A glutamate on one strand of the target, a LytTR family transcriptional regulator from Clostridia, pairs with arginines from both CDR1 and CDR3 of the starting binder, a 124-residue nanobody. The site around it is made of strands bearing aromatic side chains and loops rich in acidic ones. All structures and binding effects described here are computed, and none has been measured.

Target sequence, possibly a single domain of the protein: MFVLNLRKAKEGEEKIDIYYSKMTPAVKQIISIAQNERPVLYGMAEEEKILLETEDIYYFDTVDRRTFAYTEESTYQVAKTLSLLEEELKPFGFIRINKSNLVNIYKIKRIKPEPNMRISAILKNGERLQINRGYKRAFEDYLQEIRKSI

Starting nanobody: QVQLVESGGGLVQPGGSLRLSCAASGFTGTRRVLGWFRQDPGKEREFVAALLWTFDLPAYADSVKGRFTISRDNAKNTLYLQMNNPKPEDTAVYYCARLFRFSRRSTAEDVNYWGQGTQVTVSS

Backbone model:
């Protein structure tokens, strides 16, 4: 947990000092914002191109070779493949959980074991996503890594 | 609050047609996936069709492809199920539903709001 100190500064004197013990995904995200290297992700809804905030995205889903980003209240089509999104958003808490879904772990409320060695991710909005057997190890390793970094 | 109200159920002859309506209200934003499920007495609710509303993208259960058409009217906030050439096995209570996400194969676990249901009976 960071201690936050805010001080108003003159134009041209703004700075961010980051004191961290481990290079966690959260620290990487702060660094990316500070360096203005945030991921640029556009989505389409109602013929409008909208810049998406990755922290608002619950997950991506692929249907008929089209990729959709789901937020709490909106659905957008994105022009990137799930594989590309997985690579680009890995530092920002997104992990693949099956062939069709890339989930934001910060939107997961709980993990529920299921019969036949499957597991489910219960999202903060109550939605249930399946974590398939072939993705289980990587998912669990990623969660363990996050717990060590807190 | 999301509200889903079905209408248009009733008795239909095999080979005829019937249109179900679902008046939908209380939505915010564009996350609107609506669909139809049906239930025989003593059985689980089964997927019939879904529509990713914003993109007018439909999905159908194999058992109804080519016979049923899902559609919408934006001005009326109404979802439709056009049932052409119904068969006796299509007899069921039909439910309008809101789903968490769009899928070509959905289950009742993907539903977060149900309508009250409307009975469709196809005479044998």
């Amino acid at each position: 947990m960071f201690v936050l100190n805010l001080r108003k500064a003159k134009e041209g004197e703004e700075k961010i000092d980051i004191y961290y013990s481990k290079m966690t995904p959260a620290v990487k995200q702060i660094i990316s914002i500070a360096q203005n290297e945030r991921p640029v992700l556009y989505g389409m809804a109602e013929e409008e191109k909208i810049l998406l905030e990755t922290e608002d995205i619950y997950y991506f889903d692929t249907v008929d070779r089209r990729t959709f980003a789901y937020t709490e209240e909106s659905t957008y089509q994105v022009a990137k493949t799930l594989s590309l999104l997985e690579e680009e958003l890995k530092p920002f808490g997104f992990i693949r959980i099956n062939k069709s879904n890339l989930v934001n772990i910060y939107k997961i409320k709980r993990i529920k074991p299921e019969p036949n060695m499957r597991i489910s991710a219960i999202l903060k909005n109550g939605e249930r996503l399946q974590i398939n057997r072939g993705y289980k190890r990587a998912f669990e390793d990623y969660l363990q890594e996050i717990r060590k970094s807190i | 609050q999301v509200q889903l109200v079905e209408s248009g159920g009733g008795l239909v002859q095999p080979g005829g047609s019937l249109r179900l309506s679902c008046a939908a209200s209380g939505f915010t934003g564009t996350r609107r996936v609506l669909g139809w499920f049906r239930q025989d007495p003593g059985k689980e609710r089964e997927f019939v069709a879904a529509l990713l509303w914003t993109f007018d993208l439909p999905a159908y259960a194999d058992s109804v492809k080519g016979r049923f058409t899902i559609s919408r009217d934006n001005a009326k906030n109404t979802l439709y199920l056009q049932m052409n050439n119904p068969k006796p096995e299509d007899t069921a209570v039909y439910y309008c539903a809101r789903l968490f996400r769009f899928s070509r194969r959905s289950t009742a676990e993907d539903v977060n709001y149900w309508g009250q249901g409307t009975q469709v009976t196809v005479s044998s």

Residues are numbered sequentially along each chain, without an antibody numbering scheme. The glutamate is target Glu127, and its binder partners are Arg31 and Arg101. In CDR1, Thr28, Thr30 and Arg31 form hydrogen bonds along the target segment from Thr71 to Thr75. In CDR2, Leu52 and Phe55 rest against target Phe68. In CDR3, Phe100 covers target Gly126 and Glu127, Phe102 meets Val63, and Arg104 and Glu109 form salt bridges with Asp64 and Arg128, respectively. Each mutant is compared with the parent, meaning the best design so far, and every substitution is in the binder.

Predicted binding after Leu57 to Asp and Arg101 to Gly is sharply reduced. In the parent, CDR2 residue Leu57 only grazes target Arg66 and Phe68, whereas Arg101 lies against Tyr59 and Tyr70 and pairs with Asp61 and Glu127. The mutant cannot be placed on the target with confidence. Glycine removes both the positive charge and the long side chain that suit this acidic, aromatic patch, which is a plausible cause, although the aspartate may contribute. The starting design remains the parent.

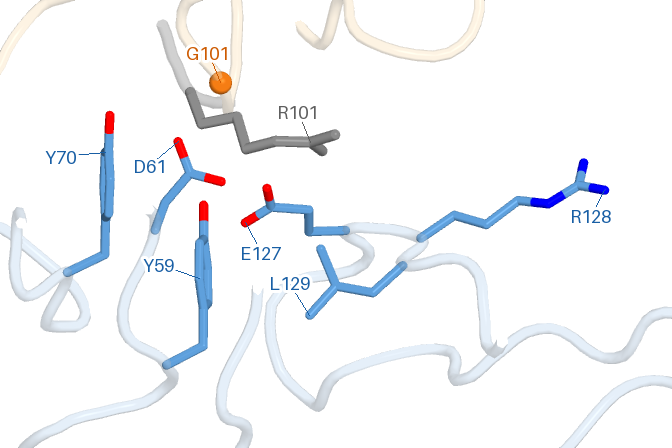
Arg101 to Gly, laid onto the parent's pose near target Tyr59, Asp61, Tyr70 and Glu127, with the old side chain in gray, the new one in orange and target residues in blue. Only one of the repeated predictions is pictured each time, with dashes for its possible hydrogen bonds; the discussion ignores those that don't recur across predictions.

With Leu52 to Met, the binder is predicted to hold the target more firmly. Leucine at this CDR2 position contacts target Phe68, and methionine keeps that contact while also reaching Thr75. Its longer, unbranched side chain probably fits this surface better while remaining nonpolar. Binder Phe55 also gains contact with Thr75, and Arg101 picks up target Leu129 but gives up its salt bridge with Asp61, which therefore seems dispensable. This mutant becomes the parent.

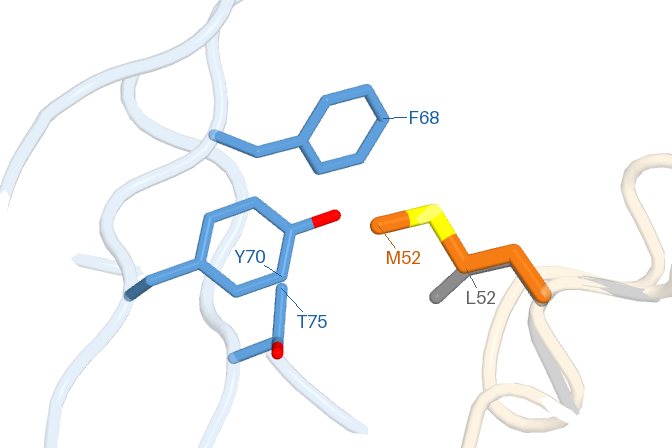
Leu52 to Met, shown with target Phe68, Tyr70 and Thr75.

The mutant carrying Gly29 to Ser and Thr54 to Asn is expected to be a much weaker binder than the parent. Gly29, in CDR1, sits at the fringe of target Glu73 and Ser74, while Thr54, in CDR2, touches Ala45. No reliable binding geometry emerges for the mutant. Glycine may allow a backbone shape that its hydrogen-bonding neighbors need, or asparagine may sit poorly beside Ala45, but the two effects cannot be separated. Neither substitution is kept.

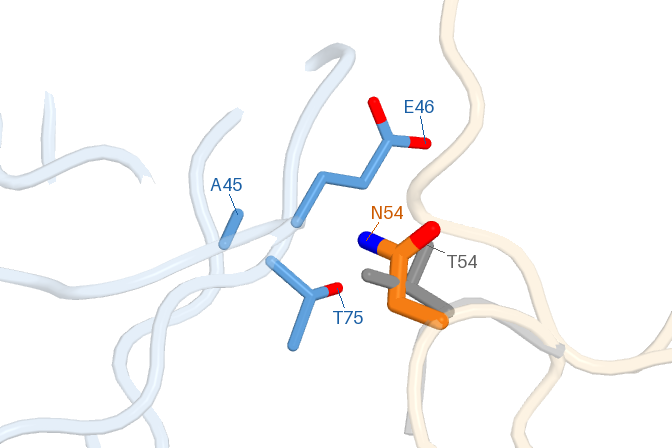
Thr54 to Asn, superimposed on the parent's pose beside target Ala45, Glu46 and Thr75.

Modelled binding after Phe55 to Leu falls steeply. The parent's phenylalanine lies against target Phe68, Thr75, Tyr76 and Gln77, and with leucine the arrangement of the complex becomes uncertain. Because leucine is also hydrophobic, the result suggests that this patch needs the size and flat shape of the ring as well as its nonpolar character. Phe55 is retained.

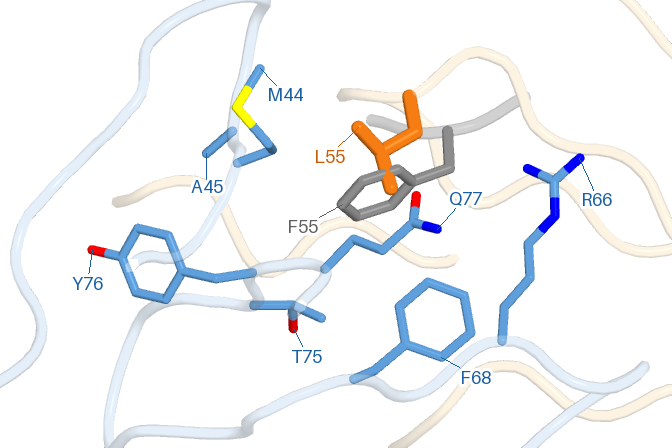
Phe55 to Leu, with target residues including Phe68, Thr75, Tyr76 and Gln77.

With Phe102 to Pro, the binder is computed to hold the target less firmly. Phe102 rests on target Val63 and forms a hydrogen bond to Tyr70 through its backbone. Proline, which has no amide hydrogen and restricts the shape of a loop, loses that bond and only brushes these residues. The nearby salt bridge between binder Arg104 and target Asp64 also disappears, suggesting a local distortion of CDR3 that a new contact between binder Leu57 and target Phe68 does not offset. The parent is unchanged.

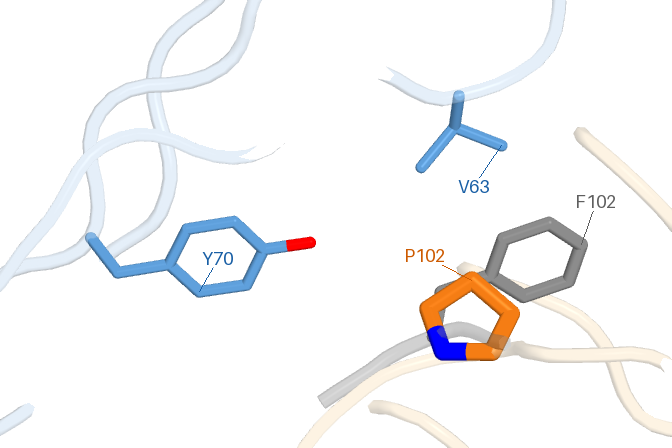
Phe102 to Pro, beside target Val63 and Tyr70.

The Phe100 to Val mutant is predicted to bind far more weakly than the parent. Phenylalanine spans target Gly126 and Glu127, whereas the short valine makes only marginal contact with Glu127. The loss spreads along CDR3, as Arg101 leaves target Tyr59 and Tyr70 and the Phe102 backbone loses its bond to Tyr70, although binder Phe55 gains contact with target Ala45. A glycine leaves the target backbone exposed, and a flat ring lying over it may help seat the whole loop. Phe100 stays.

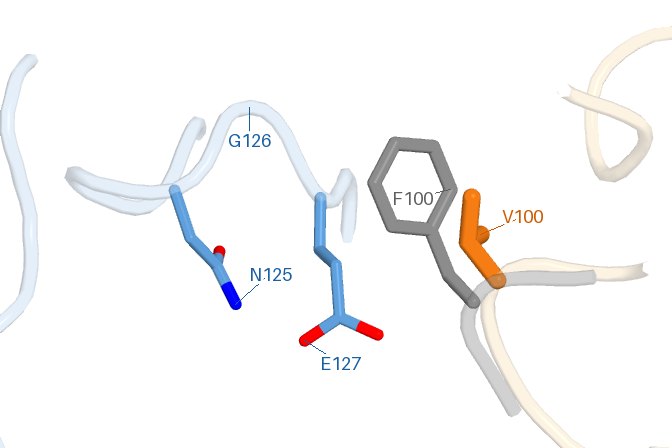
Phe100 to Val, next to target Asn125, Gly126 and Glu127.

Computed binding after Phe55 to Tyr and Phe102 to Met is greatly reduced. Tyr55 forms hydrogen bonds to the target backbone at Met44, Thr75 and Gln77 and stays against Phe68 and Gln77, but loses the nonpolar contacts with Thr75 and Tyr76. Met102 still meets Val63 but lacks the backbone bond to Tyr70. Binder Arg104 separates from target Asp64, while Arg101 gains a bond to the Arg128 backbone. Buried polar groups must first shed water, so the added hydrogen bonds may not repay the lost packing. Either substitution could be responsible, and both are dropped.

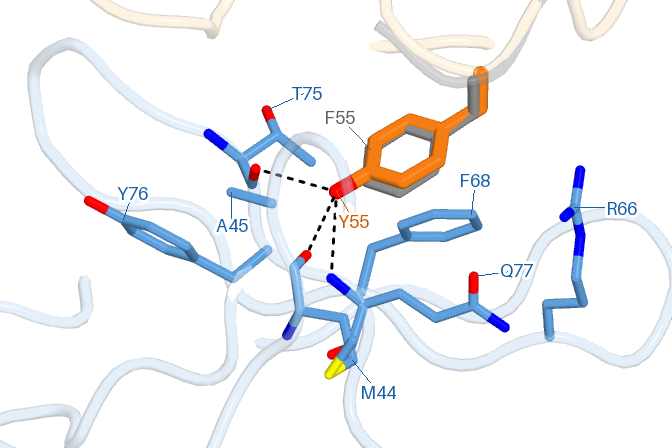
Phe55 to Tyr, among target Met44, Phe68, Thr75, Tyr76 and Gln77.

With Met52 to Arg, the binder is expected to hold the target much less firmly. Methionine lies against target Phe68 and Thr75, and the arginine mutant has no well-defined position on the target. Although the site is acidic elsewhere, neither of these neighbors offers a countercharge, so arginine probably brings an unpaired charge into a spot better suited to leucine or methionine. Met52 is kept.

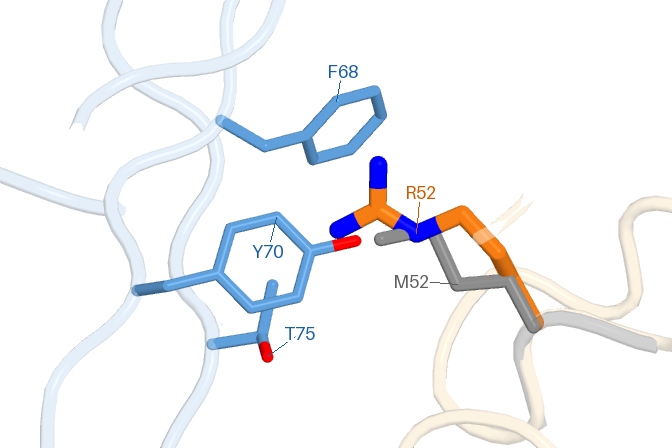
Met52 to Arg, placed on the parent's pose near target Phe68, Tyr70 and Thr75.

The mutant combining Phe55 to Gln and Phe102 to Tyr is modelled as a far weaker binder than the parent. Gln55 bonds to the backbone of target Met44 and still touches Phe68, but no longer covers Thr75, Tyr76 or Gln77. Tyr102 preserves the contact with Val63 and the backbone bond to Tyr70. Elsewhere, binder Thr30 trades its bond to the target Thr75 backbone for one to Ser74, Thr54 gains target Glu46, and Arg101 loses Leu129. The lost ring at position 55 is the likelier cause, in line with the leucine result, though Tyr102 is not tested alone. Neither substitution is carried forward.

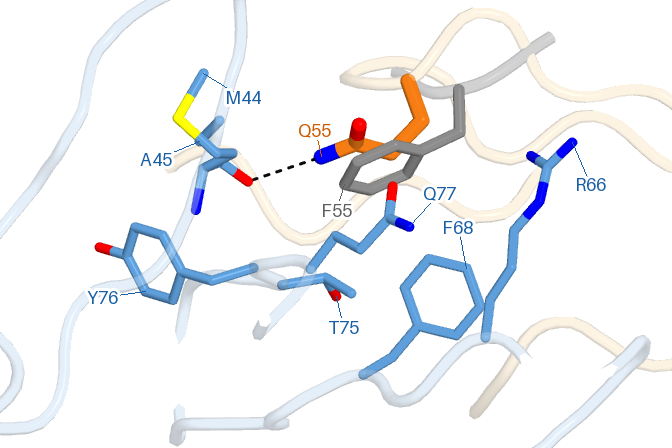
Phe55 to Gln, with target Met44, Phe68, Thr75, Tyr76 and Gln77.

Predicted binding after Arg31 to Leu and Phe100 to Ser drops sharply. In the parent, Arg31 pairs with target Glu127, hydrogen-bonds to Tyr59 and the Thr71 backbone, lies along Tyr70, Glu73 and Ser74, and joins Glu73 backbone to backbone. Leucine can supply neither the charge nor the side-chain hydrogen bonds, and serine cannot cover Gly126 and Glu127 as the ring does. The mutant yields no trustworthy complex. Since shrinking Phe100 is already costly by itself, the share due to Arg31 is unknown. The parent stands.

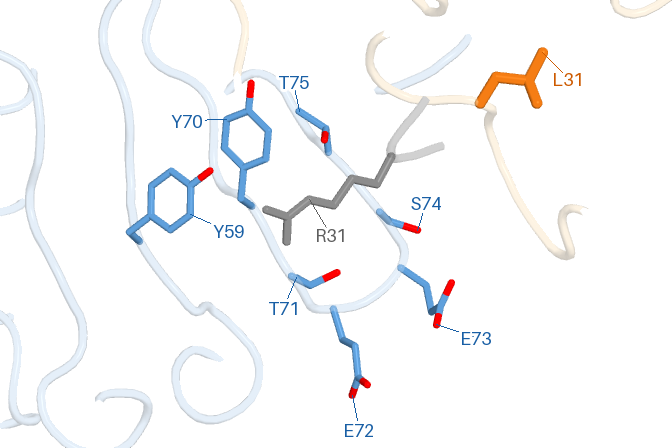
Arg31 to Leu, overlaid on the parent's pose near target Tyr59, Tyr70, Thr71, Glu73 and Ser74.

With Thr54 to Tyr and Pro58 to Ala, the binder is predicted to hold the target more firmly. Thr54 touches target Ala45, whereas the larger tyrosine lies against Glu46 in the adjoining loop. Position 58, also in CDR2, makes no consistent contact as either proline or alanine. Its neighbor Leu57, however, now settles against target Arg66 and Phe68, while Arg101 loses Leu129. The tyrosine may add useful surface, and removing the proline may let CDR2 lie closer, but neither can be credited alone. Both substitutions join Met52 in the new parent.

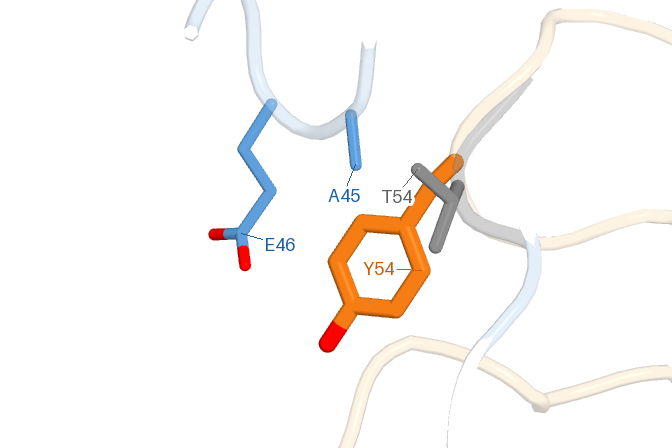
Thr54 to Tyr, beside target Ala45 and Glu46.

The Phe102 to Trp mutant is computed to be a weaker binder than this parent. Like phenylalanine, tryptophan rests on target Val63 and keeps the backbone bond to Tyr70, so the contacts do not explain the decline. The larger ring is not adopted.

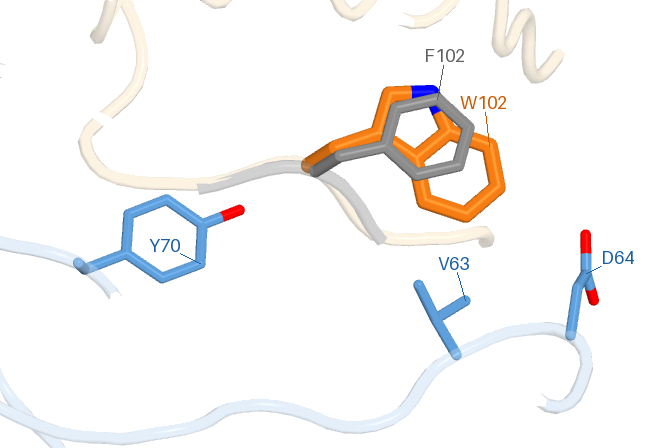
Phe102 to Trp, near target Val63, Asp64 and Tyr70.

Modelled binding after Phe102 to Pro, now in the parent carrying Tyr54 and Ala58, is strongly reduced. Proline contacts target Val63 here, but the backbone bond to Tyr70 and the salt bridge from binder Arg104 to target Asp64 are again lost. Binder Phe100 also slips off Gly126, and Thr30 off Ser74. New contacts from binder Leu57 to target Val63 and from Glu109 to Arg128 do not compensate. The same losses in both backgrounds support the inference that proline disturbs this part of CDR3, and Phe102 is retained.

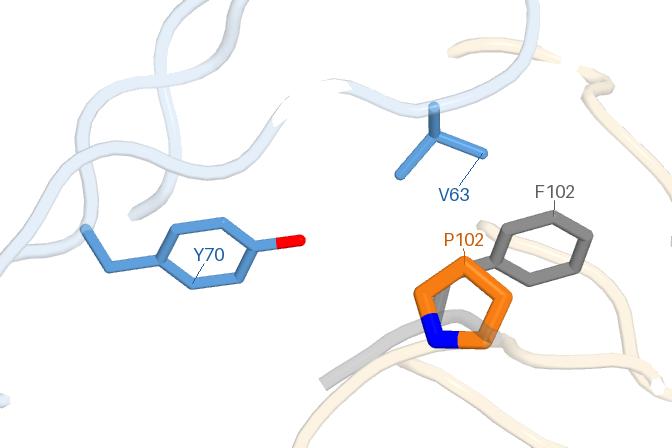
Phe102 to Pro in the Tyr54 and Ala58 background, with target Val63 and Tyr70.

With Thr28 to Tyr and Phe100 to Leu, the binder is expected to hold the target less firmly. Thr28 hydrogen-bonds to target Glu73, which the bulkier tyrosine only skims. Leu100 keeps contact with Glu127 but not with Gly126. Binder Thr30 and Leu57 also lose their packing against target Ser74 and Arg66, respectively. Each substitution removes an interaction, so either may account for the result, and neither is kept.

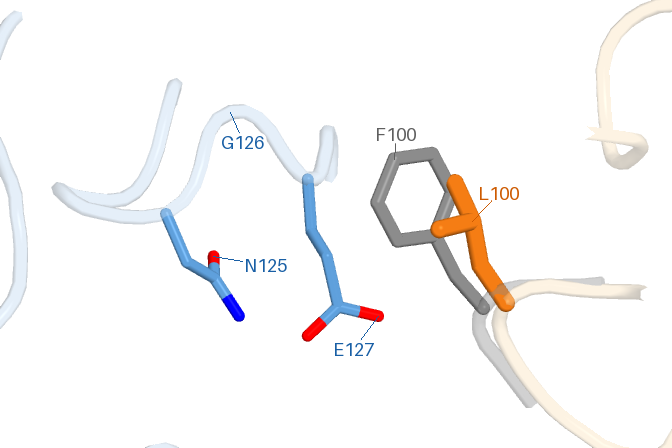
Phe100 to Leu, alongside target Asn125, Gly126 and Glu127.

The Phe100 to Glu mutant is predicted to bind more weakly than the parent. Glutamate still lies against target Glu127, but it places like charges close together and leaves Gly126 uncovered. Binder Arg101 gains a bond to the target Arg128 backbone, while Thr30 and Leu57 again lose their packing against Ser74 and Arg66. Repulsion may contribute, but the feature shared with valine and leucine is the lost coverage of Gly126. The parent is retained.

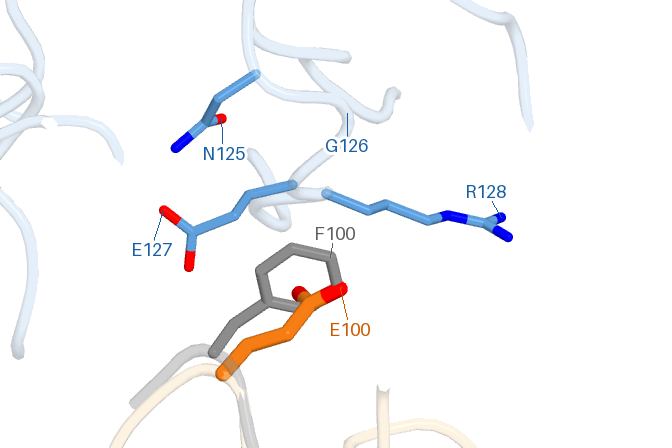
Phe100 to Glu, with target Asn125, Gly126, Glu127 and Arg128.

The best design overall carries Leu52 to Met, Thr54 to Tyr and Pro58 to Ala, all in CDR2. Its interface is modelled with confidence, and it is predicted to bind far better than the starting nanobody.

Final nanobody: QVQLVESGGGLVQPGGSLRLSCAASGFTGTRRVLGWFRQDPGKEREFVAALMWYFDLAAYADSVKGRFTISRDNAKNTLYLQMNNPKPEDTAVYYCARLFRFSRRSTAEDVNYWGQGTQVTVSS

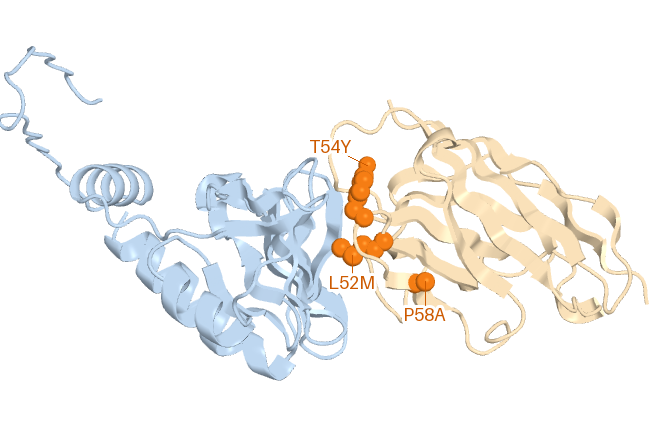
The final complex, with the target in pale blue, the binder in pale orange and the side chains that differ from the start as orange spheres.

Against this target, the predictions favor close nonpolar packing around Phe68 and Thr75, supplied by a flexible methionine at binder position 52 and a phenylalanine at 55. They also favor tyrosine at 54, against target Glu46, together with alanine at 58, a pair that brings Leu57 against Arg66 and Phe68. In CDR3 they favor phenylalanine at 100, over target Gly126 and Glu127, and at 102, against Val63 with its backbone free to bond to Tyr70.

The polar side of the modelled interface rests on binder Arg31 and Arg101 at target Glu127, Tyr59 and Tyr70, on Arg104 at Asp64, and on Thr28 and Thr30 along Glu73 to Thr75. These are reasonable to preserve, though none is substituted in isolation. The predictions disfavor arginine at 52, leucine at 55, smaller or acidic side chains at 100, and proline or tryptophan at 102. Mutants that exchange packing at 55 for hydrogen bonds also fare poorly, although each carries a second substitution.